# Designing a minibinder for an elongation factor G-binding zinc-finger protein

The target is the elongation factor G-binding protein C-terminal treble-clef zinc-finger domain-containing protein from Actinomycetes.

Target sequence: MTEAQIRRAMSNCSRGDASAMTLPKDFAERDWPSLTFLGWRDPKLDQRGYVLRWRDGRPVGLLLRAAGSSMSRGRAAMCLLCQAVRTADEVTLFTARRAGDAGRRGDTVGTYVCAALNCIPGDELATRLDAFLDEVLHP

Starting binder sequence: QLTPEKSALLLVQNVTIKSGGAIKTWEQAYEAVLRSPKEMERIQKENGISEKEFREIARTMAMAVFPPDN

Backbone model:
Amino acid sequence: MTEAQIRRAMSNCSRGDASAMTLPKDFAERDWPSLTFLGWRDPKLDQRGYVLRWRDGRPVGLLLRAAGSSMSRGRAAMCLLCQAVRTADEVTLFTARRAGDAGRRGDTVGTYVCAALNCIPGDELATRLDAFLDEVLHP
Amino acid sequence: QLTPEKSALLLVQNVTIKSGGAIKTWEQAYEAVLRSPKEMERIQKENGISEKEFREIARTMAMAVFPPDN
């Protein structure tokens, strides 16, 4: 995939947000059709994360924003995708602006996901990710 | 299939999200869980646990998400 294709795949954000996205350094070397998803944190815009899902031969991308961080020790959270229970610094709350008119009104969808957005795919991870994508993109 | 603990934890997380930041303590999270009777009943039935058992688990999960100040 090209950089332009990845930026065009972003479905819940402005053109400016897609342009500001920092891509992973090795994006060109990845075997995109074999990936369940790719998730990464923006190294420059530290509250941002991205998820790119290859679905039905097309890339679908979401911009996620981390809610304000808390360094509470012992605080537990369960990741939506891999269902691991971790501490709040390892699994954190993200919000995704909804697509369309709902997003223009400021509507968001919240979820807990591993903070690094790098869950190893397991059973039914793709199903849970697709359900979340649909909730964000088809309000 | 989720365990009773993970099911309760997910419910705590969902009520916290829907509160839009209004929930800040384990007591508030626990009270919000108790105001979700359909989800409570579903979890009880799916896991074969009593309401008393569910309340104990939900209280523990609320404390795991929002540890007490002490």
């Amino acid at each position: 995939m090209t950089e332009a294709q990845i930026r065009r795949a972003m479905s819940n954000c402005s053109r400016g947000d897609a342009s500001a996205m920092t891509l992973p350094k090795d994006f060109a070397e990845r075997d995109w059709p074999s990936l369940t998803f790719l998730g990464w944190r923006d190294p420059k815009l530290d509250q941002r994360g991205y998820v790119l899902r290859w679905r039905d031969g097309r890339p679908v991308g979401l911009l996620l924003r981390a809610a304000g961080s808390s360094m509470s020790r012992g605080r537990a959270a369960m990741c939506l995708l891999c269902q691991a229970v971790r501490t709040a610094d390892e699994v954190t709350l993200f919000t995704a602006r909804r697509a369309g008119d709902a997003g223009r009104r400021g509507d968001t969808v919240g979820t807990y996901v591993c903070a690094a957005l790098n869950c190893i795919p397991g059973d039914e991870l793709a199903t849970r990710l697709d359900a979340f994508l649909d909730e964000v993109l088809h309000p | 299939q989720l365990t009773p603990e993970k099911s309760a934890l997910l419910l705590v997380q969902n009520v916290t999200i829907k509160s839009g930041g209004a929930i800040k303590t384990w007591e508030q999270a626990y009270e919000a869980v108790l105001r979700s009777p359909k989800e409570m009943e579903r979890i009880q039935k799916e896991n074969g646990i009593s309401e008393k058992e569910f309340r104990e688990i939900a209280r523990t999960m609320a404390m795991a998400v929002f540890p007490p100040d002490n």

All structures and binding outcomes here are computed predictions, and none has been measured.

## Helix 1 and the binder's C-terminal end

Problem: Is there any predicted binding benefit from the binder substitutions L10F and N47H?

Solution: Yes, a predicted benefit. In helix 1, L10 rests against target M78, while the larger F10 also reaches target L80. Position 47, in helix 3, makes no lasting target contact either way. Extra hydrophobic packing may help, but neither substitution is tested alone. This variant becomes the reference, the design on which further substitutions are made.

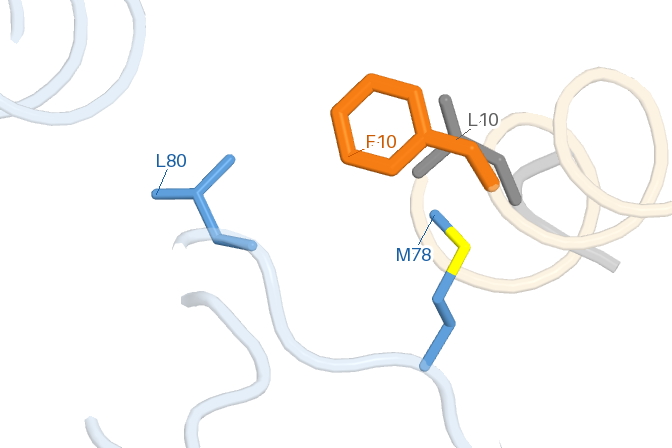
L10F beside target M78 and L80, with the old side chain gray, the new one orange and target residues blue. Throughout, dashed lines are the polar contacts of just the one model drawn; the text follows the consensus of the predictions, so the two can differ.

Problem: Relative to the reference, is the Q13W, V65K variant predicted to bind more tightly or more loosely?

Solution: Far more loosely, in the prediction. Binder Q13, in helix 1, lies against target A77, M78 and Y112 and hydrogen-bonds to the M78 backbone. Binder V65, in helix 4, grazes target R75 and A76. The variant cannot be placed reliably; tryptophan's bulk or lysine's positive charge near R75 could be responsible.

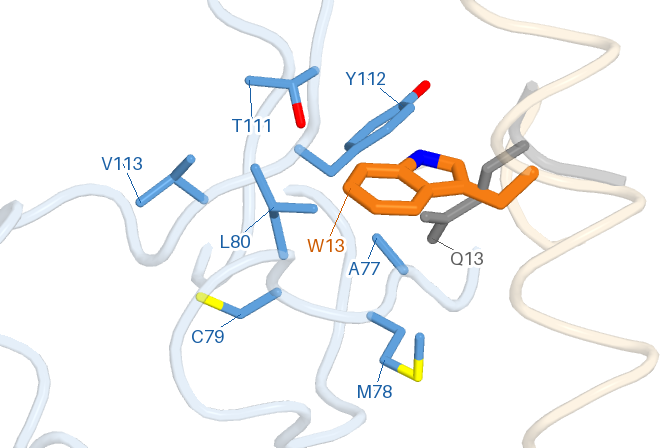
Q13W laid onto the reference pose, near target A77, M78 and Y112.

Problem: Does L9V with F66A improve predicted binding, or is it a liability?

Solution: It is a large predicted liability. Binder L9, in helix 1, contacts target M78 and V85, and F66, in the C-terminal loop, leans on target R75. No dependable pose emerges, perhaps because the smaller side chains fall short of these partners.

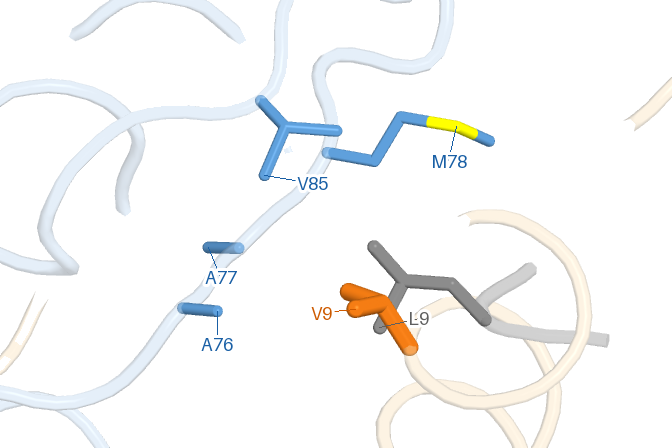
L9V near target A77, M78 and V85.

Problem: Does Q13M with F66Y weaken the modelled interaction?

Solution: Yes, the modelled interaction weakens. M13 touches target A77, L80 and Y112 but loses the hydrogen bond to M78, which its side chain cannot donate. Y66 only brushes target R75. Elsewhere, binder F10 gains target Q83 and binder T16 gains target Y112, while binder K6 loses its bond to the Q83 backbone and binder I17 leaves target L93. The added packing apparently fails to compensate.

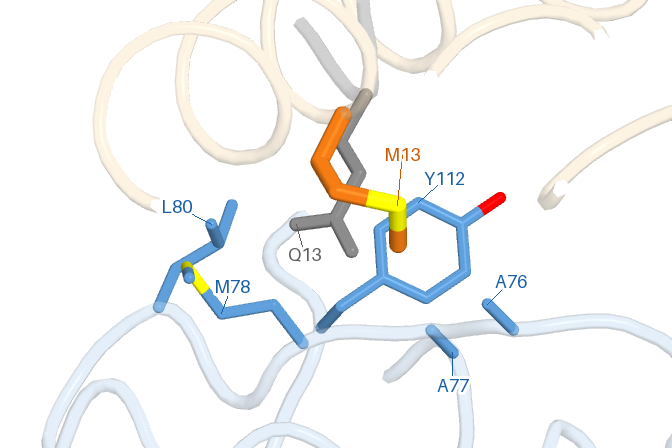
Q13M among target A77, M78, L80 and Y112.

Problem: Is any binding benefit expected from Q13Y alone?

Solution: None; predicted binding is far worse. Glutamine's packing and hydrogen bond to target M78 give way to an uncertain pose. A rigid aromatic ring probably cannot fit where the slender amide meets the target backbone.

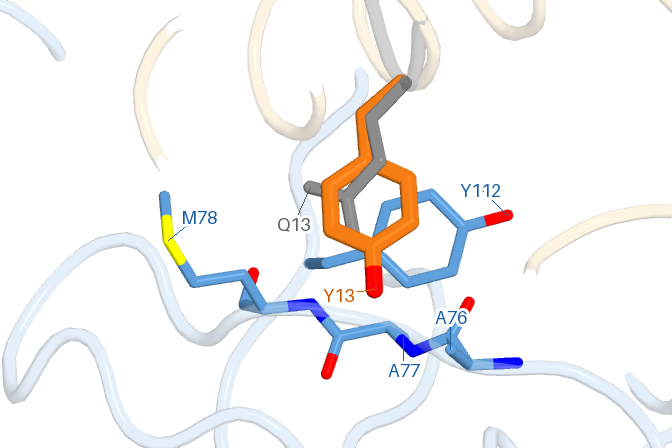
Q13Y laid onto the reference pose, near target A77, M78 and Y112.

## Helix 1 and positions around the contact face

Problem: Is the F10Q, K24E variant predicted to be a tighter or a looser binder than the reference?

Solution: Tighter, by prediction. Q10 keeps target M78 but gives up L80, and binder loop position 24 has no stable target contact before or after. The contacts do not explain the gain, though they show that touching L80 is dispensable. This variant becomes the reference, carrying Q10, E24 and H47.

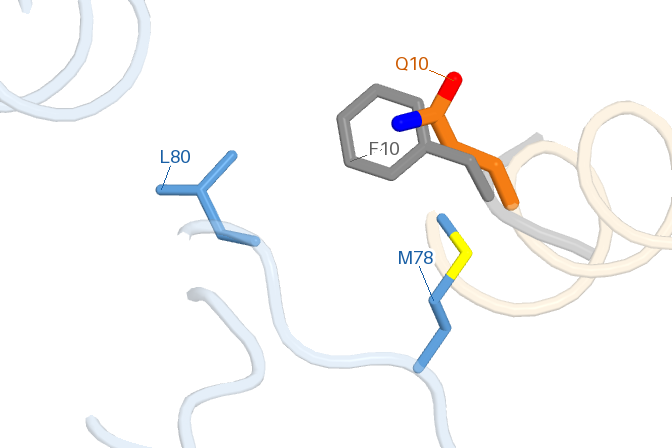
F10Q beside target M78 and L80.

Problem: Do E31D and E41K improve computed binding, or are they a liability?

Solution: Neither; computed binding is about the same. These positions, in binder helices 2 and 3, do not steadily engage the target with either set of side chains. The reference stays.

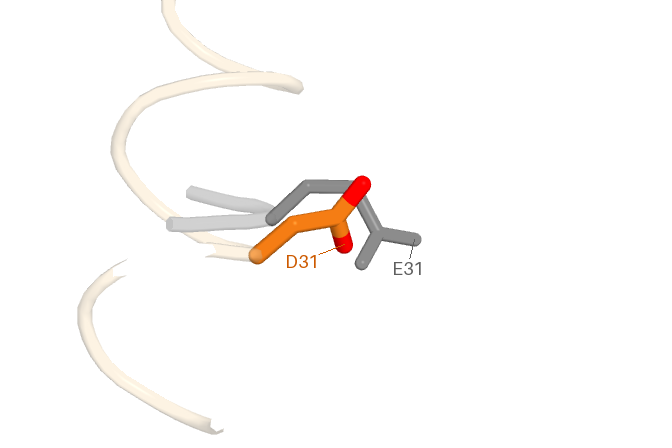
E31D, with no target residue close enough to draw.

Problem: Do Q13V and I17T weaken the predicted interaction?

Solution: Yes, the predicted interaction weakens greatly. In the reference, I17 of helix 1 sits on target L93, G110 and Y112, a turn along from binder Q13. The variant has no trustworthy pose. Valine removes the hydrogen-bonding amide, and threonine is smaller and more polar than isoleucine, so either could contribute.

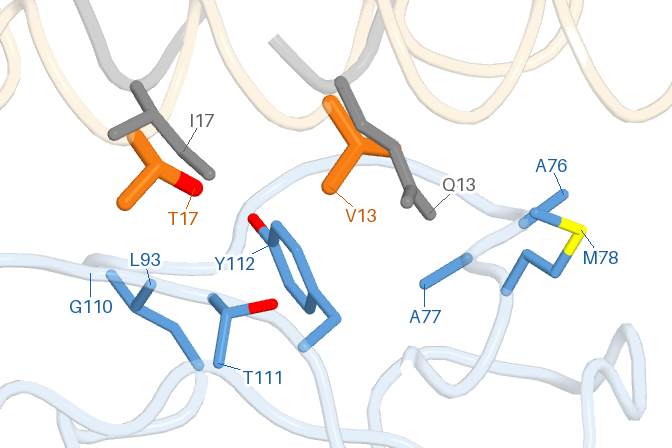
Q13V and I17T near target M78, L93, G110 and Y112.

Problem: Is there any predicted benefit from L2F with F66N?

Solution: None; the pair is a large predicted liability. In the N-terminal loop, F2 contacts target M78 and Q83 as L2 does, but N66 leaves target R75 and merely skims S72. The pose shifts: binder A64 loses its backbone hydrogen bond with target A76, and binder I17 loses target L93. New contacts from binder L9, T16 and I17 to target A77, Y112 and T111, respectively, seem a poor exchange.

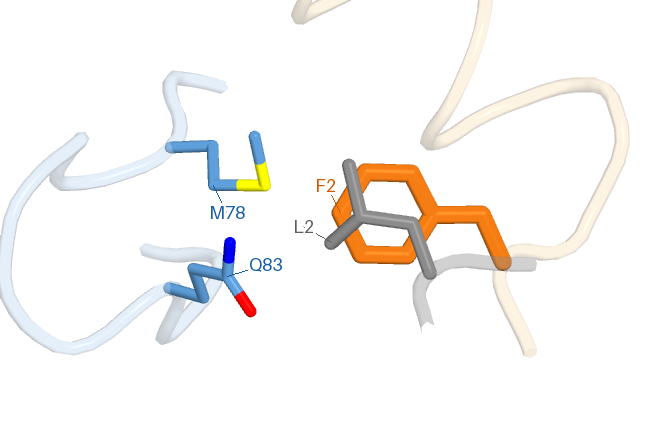
L2F beside target M78 and Q83.

Problem: Is the Q13K variant modelled as tighter or looser than the reference?

Solution: It is modelled as much looser. Its placement is too uncertain to assign contacts. Lysine is flexible and can donate hydrogen bonds, but its charge may be costly between target A77, M78 and Y112, where neutral glutamine fits.

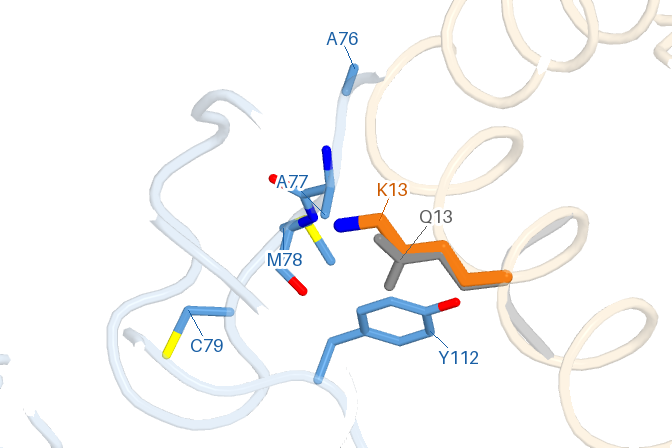
Q13K laid onto the reference pose, near target A77, M78 and Y112.

Problem: Does I17H improve predicted binding, or is it a liability?

Solution: It is a predicted liability. H17 retains target L93 and G110 and adds a hydrogen bond to the G110 backbone, but loses Y112. Nonpolar packing across this patch appears to be worth more than the new polar bond.

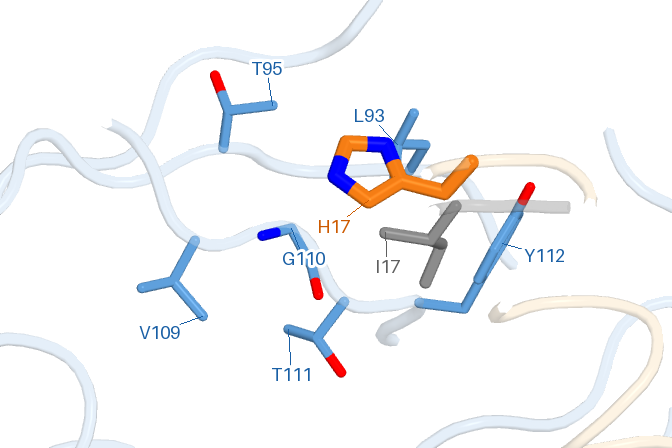
I17H near target L93, G110 and Y112.

Problem: Do Q1N and E31D weaken the computed interaction?

Solution: No, the computed interaction is essentially unaffected. Neither the binder's first residue nor position 31 holds a target contact, before or after. Neither substitution is kept.

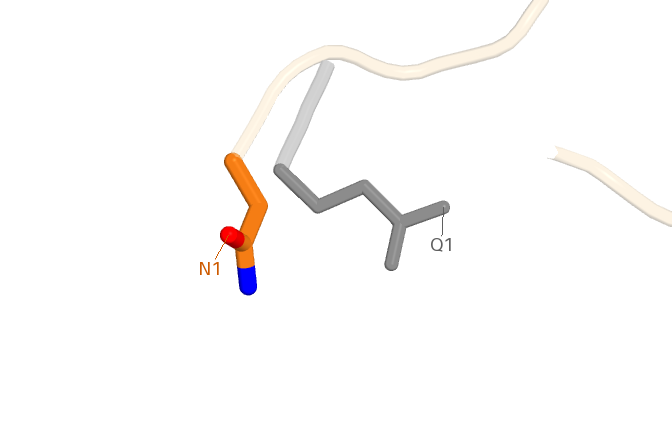
Q1N, with no target residue close enough to draw.

Problem: Is any binding benefit expected from Q13I with I17L?

Solution: None; a large loss is expected. Both original residues contact target Y112, and the variant finds no reliable pose. I17L is chemically mild, so losing glutamine's bond to target M78 is the likelier cause, although the pair leaves this unproven.

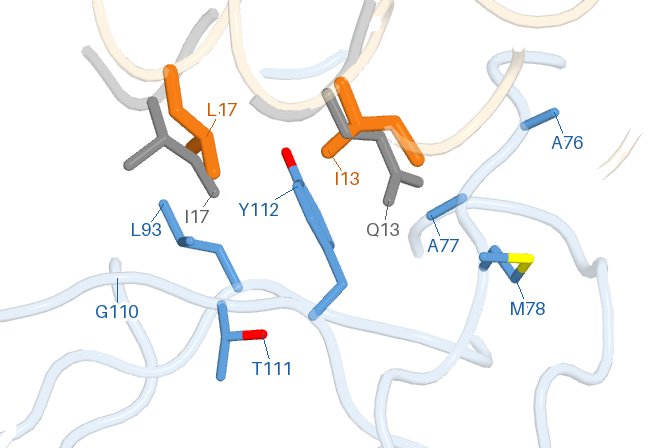
Q13I and I17L near target M78, L93 and Y112.

Problem: With E31D alone, is predicted binding tighter or looser?

Solution: Neither; predicted affinity roughly matches the reference, which is retained. Shortening this helix 2 side chain preserves its charge and involves no steady target contact.

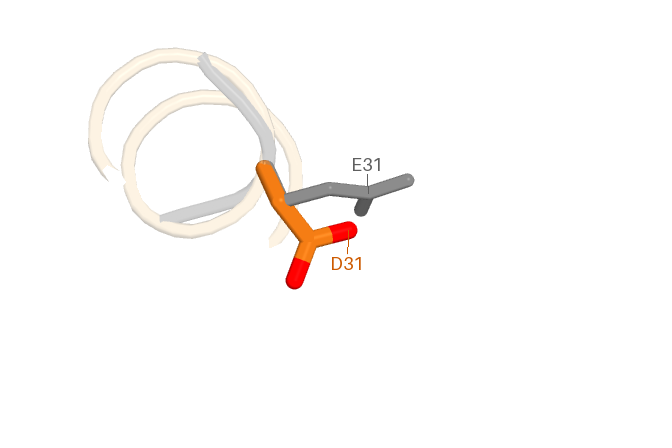
E31D, with no target residue within drawing range.

## The N-terminal loop, helix 1 and helix 4

Problem: Does L2E improve modelled binding, or is it a liability?

Solution: It is a modelled liability. L2 nestles against target M78 and Q83, whereas E2 hardly reaches Q83. Binder K6 also loses its contact with target V85. A carboxylate is probably a poor partner for the nonpolar methionine.

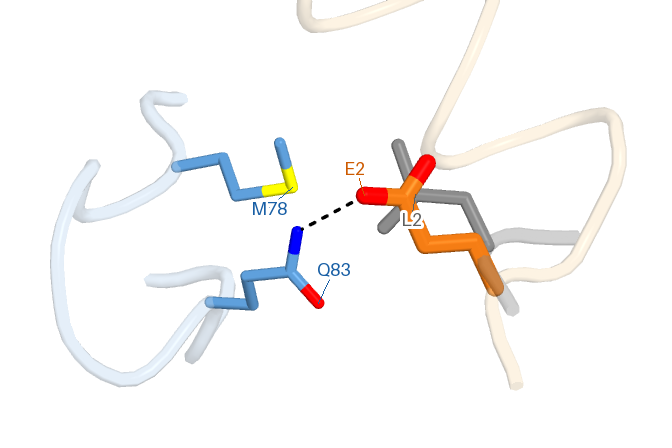
L2E beside target M78 and Q83.

Problem: Do Q10F and I17Y weaken the predicted interaction?

Solution: Yes, the predicted loss is large. The reference contacts, from Q10 to target M78 and from I17 to target L93, G110 and Y112, give way to an unresolved pose. Since an earlier reference accommodates F10, crowding by tyrosine is the more plausible explanation.

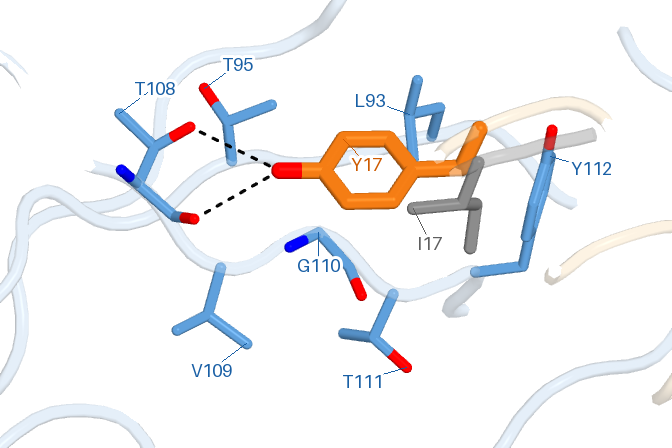
I17Y near target L93, G110 and Y112.

Problem: Is there any computed benefit from Q13M with I17Y?

Solution: None; computed binding is far worse. Both residues that flank target Y112 change, and no convincing pose results. Each substitution also appears in another unfavorable pair, but neither is tested alone, so their shares are unknown.

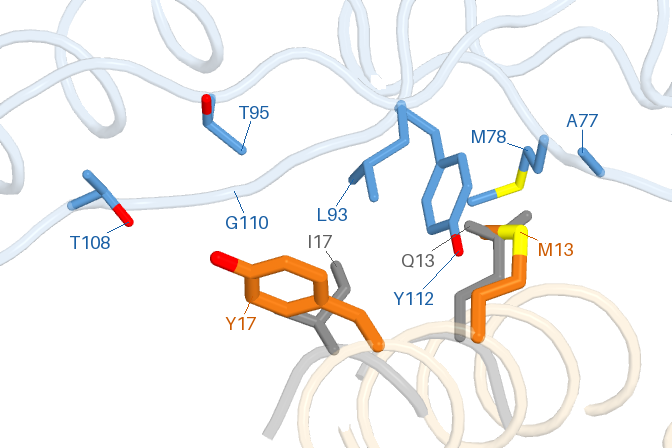
I17Y and Q13M near target M78, L93, G110 and Y112.

Problem: Is the V65A variant predicted to bind more tightly or more loosely than the reference?

Solution: More tightly, in the prediction. In this reference, the V65 backbone hydrogen-bonds to target R75. A65 only lightly touches target R75 and A76, while binder L9 gains contact with target A77. A smaller side chain in helix 4 may let helix 1 settle better. This variant becomes the reference.

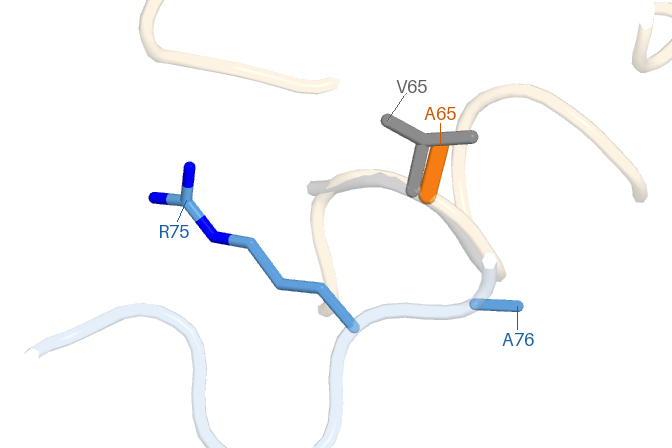
V65A beside target R75 and A76.

## What the target wants from a binder

The best design overall carries L10Q, K24E, N47H and V65A. It has a confidently modelled interface and is predicted to bind far better than the start.

Final binder sequence: QLTPEKSALQLVQNVTIKSGGAIETWEQAYEAVLRSPKEMERIQKEHGISEKEFREIARTMAMAAFPPDN

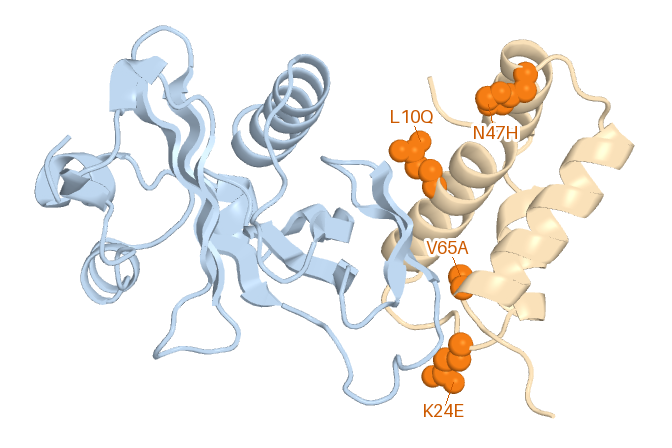
The final complex, with the target pale blue, the binder pale orange and side chains that differ from the start as orange spheres.

The predictions favor a helix laid against the target's strands, with glutamine at binder position 13 bonding to the target M78 backbone. Every variant replacing it fares worse, whether with an aromatic, aliphatic or charged residue. They also favor isoleucine at 17 against target L93, G110 and Y112. Around target M78, they favor keeping binder leucines 2 and 9, alongside K6, which bonds to the target Q83 backbone. Position 10 accepts quite different side chains.

At the binder's other end, the predictions favor a small residue at 65, the A64 backbone paired with target A76, and F66 and P67 against target R75. They argue against a negative charge at 2, polar or bulky replacements at 17 and, on evidence from paired substitutions only, smaller side chains at 9 or 66. The substitutions tried at 1, 31 and 41 make little predicted difference.